# Minibinder variants against a Paracoccus phosphatase-domain protein

The target is the tyrosine specific protein phosphatases domain-containing protein from Paracoccus.

Target sequence: MLLNFREVSGLQGHEGRMIRPGMIFRGGAVTDPAAAARLGDHRVTTVYDLRNRREEASHPSALRGLGMRLPLRHHRIDLAASVNLVRAGTADAESNRAAMLGIYGEFHRVFRPTFKAVLADLATGEGPVYIHCAVGKDRTGAMTALLLLALGVGREEINRDYLLSNRACQEIAASIRLRHPNRLSPDDPALRPILQVETAYLDAFLEGVGPAEPYLRRKIGLDGAALAALRRRFLE

Starting binder sequence: RRKFNEEKFEYFKENIGDLSDEEKIKFAKEFVDDILQDEDLSDDEKEEKIEQLMDIMEEYDNKQLDILFLKLFIVQ

All structures and binding outcomes here come from computation, not from experiment.

## Helix 4 and its neighbours

Q: What does K71->L do in the binder's helix 4?

A: Predicted binding is about the same, and the starting design remains the running best. K71 lies against target L85, A99 and I194 and hydrogen-bonds to N96 and the G89 backbone. Leucine gives up those bonds and touches target L85, I103 and I194, so nonpolar contact may make up for them.

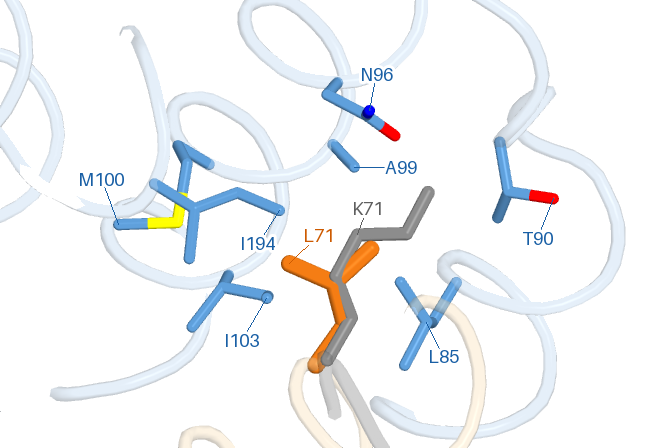
K71->L near target L85, N96, I103 and I194, with the old side chain gray, the new one orange and target residues blue. Here and below, any dashes link polar atoms that lie close in one sampled model; the text follows the consensus of the predictions, so the two can differ.

Q: How do K63->Y and L68->N fare together?

A: The variant is a poorer predicted binder. In the running best, K63 forms a salt bridge with target D188, and L68 rests on target T90. Losing either could matter, but the variant cannot be placed reliably on the target, so its contacts are unknown.

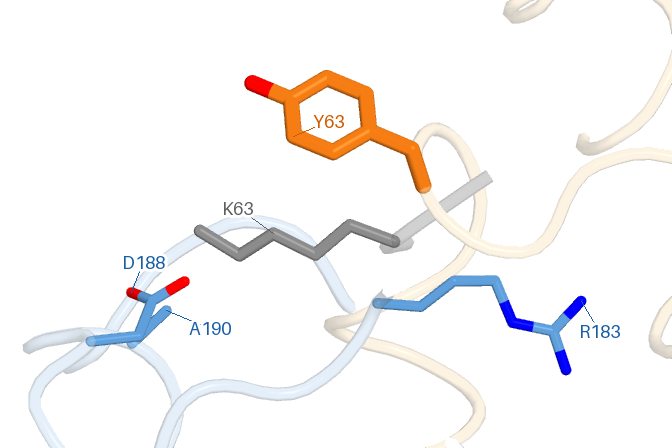
K63->Y near target R183, D188 and A190, with the variant laid onto the earlier design's pose.

Q: What about K71->E with Q76->M, at the binder's tip?

A: Predicted affinity is essentially unchanged, and neither change is kept. E71 only grazes the lysine's site. Q76 hydrogen-bonds to target S82 and, through its backbone, to R139, whereas M76 touches target I77 and makes a backbone hydrogen bond to N52. The original bonds at both positions appear dispensable.

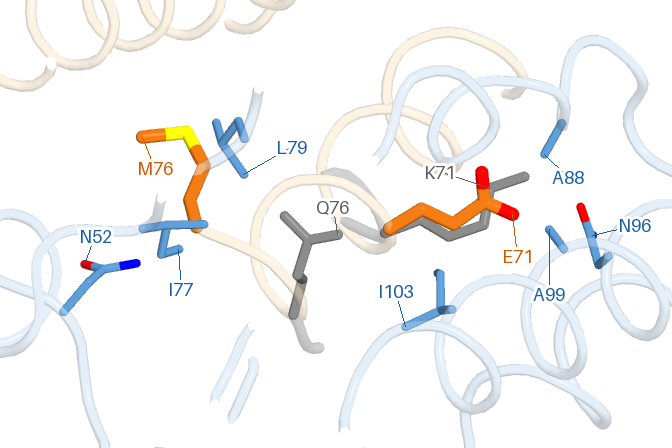
K71->E and Q76->M with target N52, I77, N96, A99 and I103.

Q: What follows from reversing two charges, with E58->K and K63->E?

A: Predicted binding is weaker. In the running best, the E58 backbone hydrogen-bonds to target R183, and K63 pairs with target D188. Each reversal could bring like charges together, but the variant has no dependable modelled position, and the two effects cannot be separated.

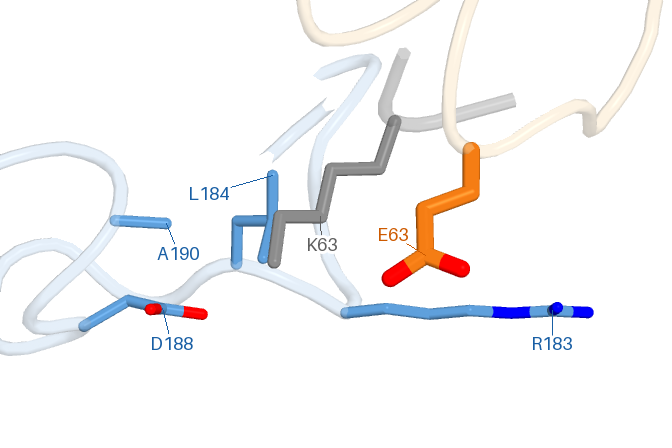
K63->E near target R183, L184, D188 and A190.

Q: How does E47->Y, in helix 3, compare?

A: Predicted affinity stays about level, so E47 remains. The glutamate forms salt bridges with target R53 and R76, while tyrosine leans on target L79. The nonpolar contact may roughly offset the lost charge pairs.

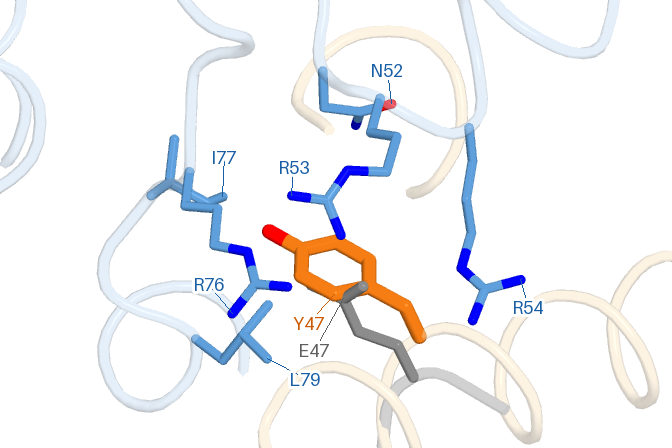
E47->Y with target R53, R76 and L79.

Q: What is the effect of L68->F?

A: Predicted binding hardly moves, and the change is not kept. Leucine touches target T90, whereas phenylalanine reaches target V86. There seems to be room for a ring here, without any clear benefit.

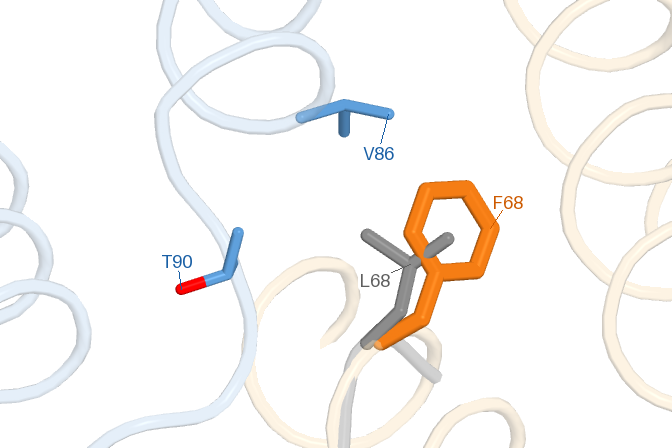
L68->F beside target V86 and T90.

Q: What happens with N62->D, in the loop before helix 4?

A: Predicted affinity decreases, leaving the starting design as the running best. N62 has no consistent contact with the target, and the variant's placement is uncertain, so the contacts do not explain this result.

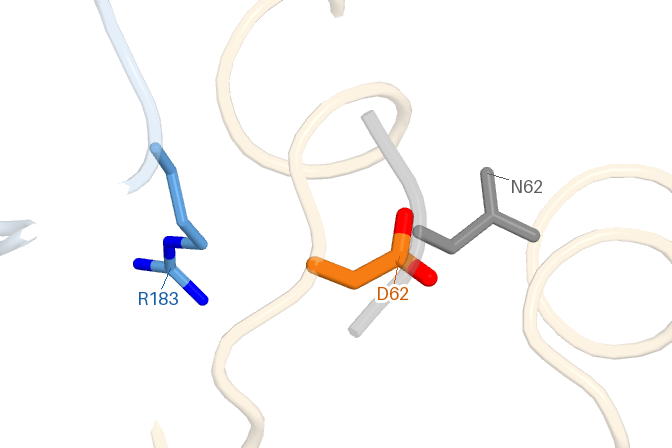
N62->D near target R183.

## Helix 2 and positions in and beside helix 4

Q: What does D33->L do in helix 2?

A: Predicted binding is stronger, and this variant becomes the running best. D33 forms a salt bridge with target R87, while leucine settles against target V83, V86 and R87. Two valines and the carbon stem of an arginine offer a greasy surface, and covering it is probably worth more than the charge pair.

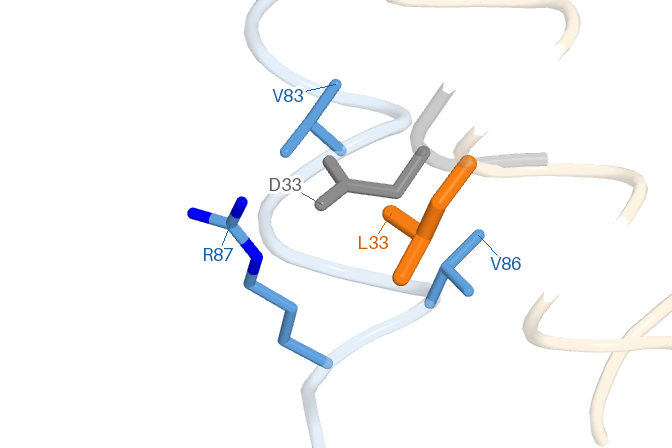
D33->L with target V83, V86 and R87.

Q: With L33 in place, what do V32->L and F69->Y do?

A: The variant is a far better predicted binder, and both changes join the running best. Position 32 touches target V86 before and after, though the longer leucine may fit more snugly. In helix 4, F69 has no steady partner, while Y69 lies against target R54, and aromatic rings often pair well with arginine. Either change, or both, could account for the gain.

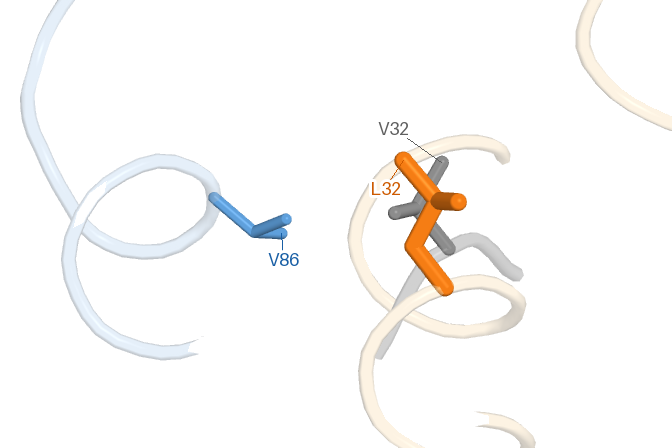
V32->L beside target V86.

Q: How does Y60->F, in the loop before helix 4, fare?

A: It gives a poorer predicted binder, so Y60 stays. The tyrosine's backbone hydrogen-bonds to target R183, which phenylalanine only brushes. Removing a side-chain hydroxyl cannot directly break a backbone bond, so the loop may have shifted.

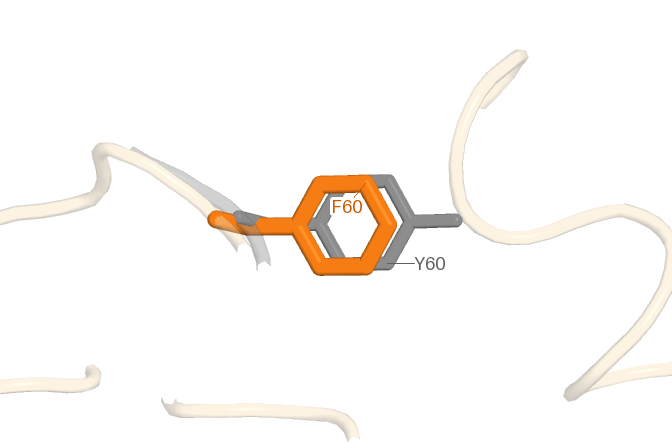
Y60->F, with no target residue close enough to be drawn.

Q: What comes of combining L33->E and L36->W?

A: Predicted affinity decreases sharply. L33 covers target V83, V86 and R87, but E33 scarcely reaches V86. L36 sits against target L79, S82 and V83, of which W36 keeps only V83. Binder K29 also loses its hydrogen bonds to the target backbone at V86 and A88. A charge and a bulky ring may each disturb this largely nonpolar patch, though their shares are unknown. Both leucines stay.

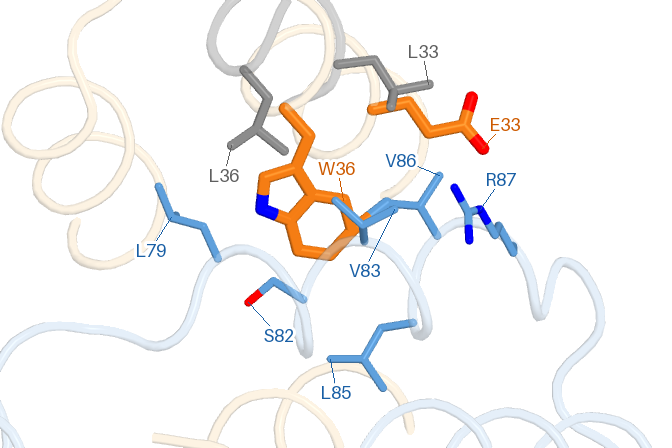
L33->E and L36->W with target L79, S82, V83, V86 and R87.

## Helix 3 and the ends of helix 4

Q: What does I50->W do in helix 3?

A: Predicted binding is weaker than for the running best. I50 makes only glancing contact with target L79, while tryptophan presses on both I77 and L79. However, binder D43 loses contact with target L79, and binder Y69 with target R54. The large ring may gain its own contacts by nudging other residues out of place.

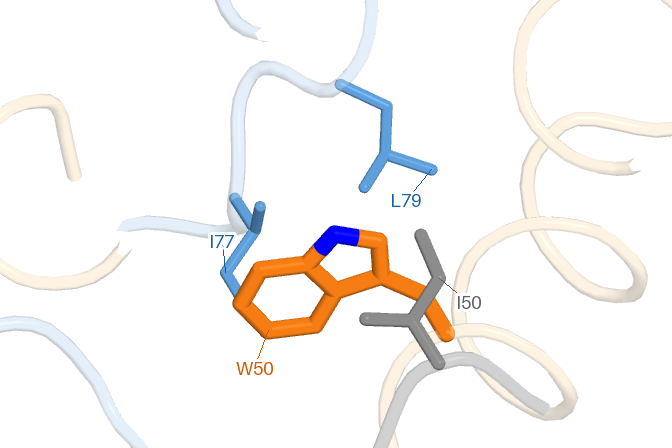
I50->W beside target I77 and L79.

Q: And F73->H, near the end of helix 4?

A: Predicted affinity is much the same, and F73 is retained. Phenylalanine touches target R54 and I77 and makes a backbone hydrogen bond to N52, while histidine rests on target E55. Binder E58 and E59 pick up contacts with target R179, which may help to balance the exchange.

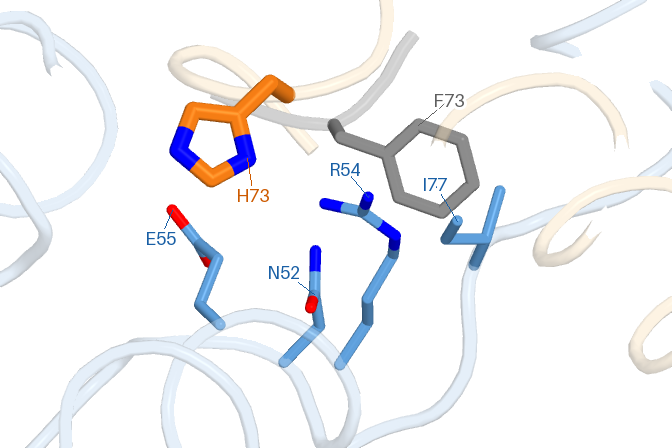
F73->H with target N52, R54, E55 and I77.

Q: What happens when E51->D shortens an acidic side chain in helix 3?

A: Predicted affinity increases, making this variant the running best. E51 only skims target R54. D51 forms salt bridges with target R53 and R54, plus a backbone hydrogen bond to R54. Since the charge is the same, the gain probably comes from geometry, with the shorter side chain holding its carboxylate where both arginines can reach it.

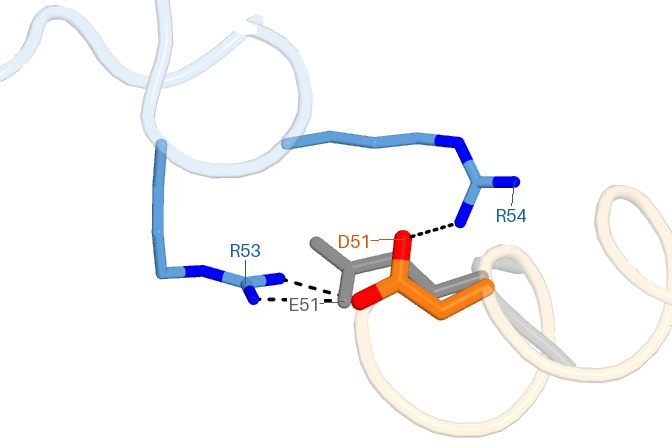
E51->D beside target R53 and R54.

Q: How does K63->E do when paired with Q76->R?

A: The variant is a far poorer predicted binder, and neither change is kept. E63 replaces the salt bridge to target D188 with two negative charges close together. At the tip, Q76 hydrogen-bonds to target S82 and touches L85, while the new arginine has only faint contact with target N52, E55, I77 and R139. Repulsion and a loosened tip could both contribute.

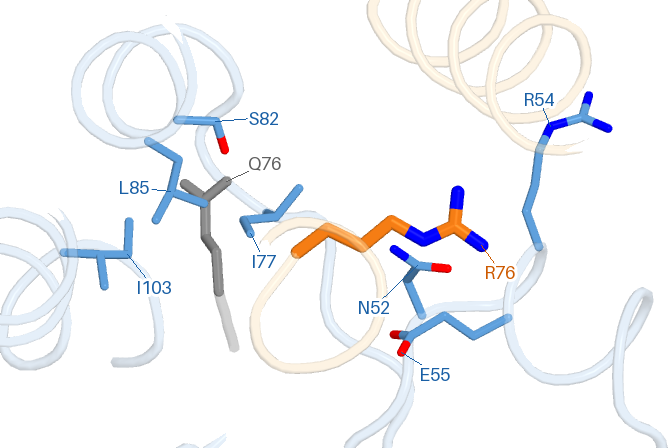
Q76->R with target N52, E55, I77, S82 and L85.

Q: What is the effect of I50->H?

A: Predicted binding is much weaker, so I50 stays. Histidine lies against target I77 in place of isoleucine's light touch on L79. Binder D51 loses its backbone hydrogen bond to target R54. As with tryptophan, binder D43 leaves target L79, and binder K29 loses its bond to the backbone of target V86. A ring at this position may disturb how the helices sit.

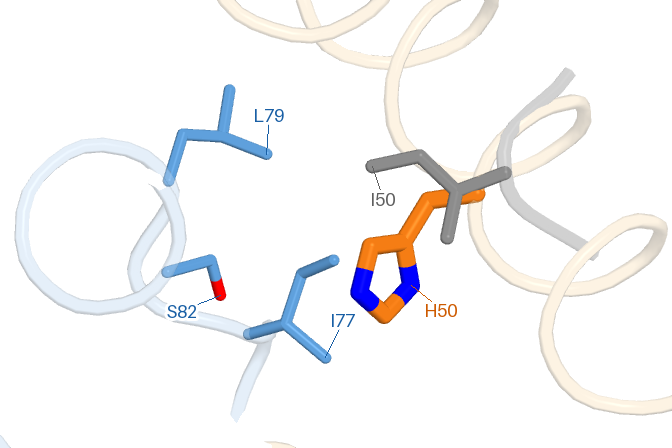
I50->H with target I77, L79 and S82.

## The interface as a whole

The best design overall carries V32->L, D33->L, E51->D and F69->Y. It is a far better predicted binder than the starting design, and its interface is modelled with confidence.

Final binder sequence: RRKFNEEKFEYFKENIGDLSDEEKIKFAKEFLLDILQDEDLSDDEKEEKIDQLMDIMEEYDNKQLDILYLKLFIVQ

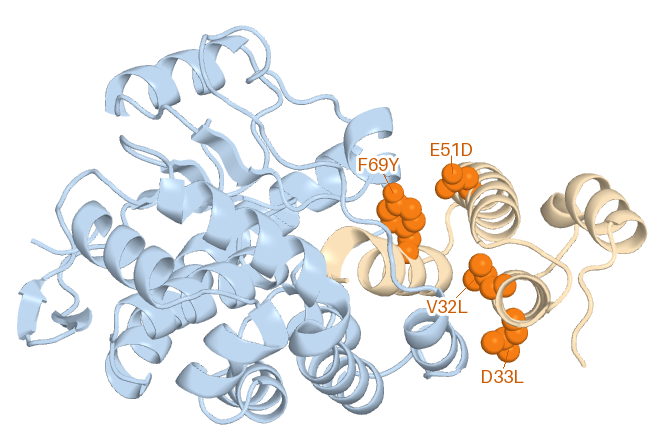
The whole final complex, with the target pale blue, the binder pale orange and the side chains that differ from the start as orange spheres.

On helix 2, the predictions favor medium-sized nonpolar side chains, with binder L32, L33 and L36 covering the target patch around L79, V83 and V86. The case is clearest for L33, which improves predicted binding on its own.

Facing target R53 and R54, they favor a short acidic side chain at binder position 51. Binder Y69 also meets target R54, though its benefit is seen only together with L32. Along helix 4, binder I67, L70, L72 and V75 supply nonpolar contact in the model but are untested. A positive charge at binder position 63, opposite target D188, looks worth keeping: every variant that removes it is a poorer predicted binder, although each carries a second change.

Binder positions 47, 68, 71, 73 and 76 each accept at least one substitution with little predicted effect. The predictions favor keeping binder Y60 and N62, and avoiding tryptophan or histidine at 50, glutamate at 33 combined with tryptophan at 36, and glutamate at 63 combined with arginine at 76.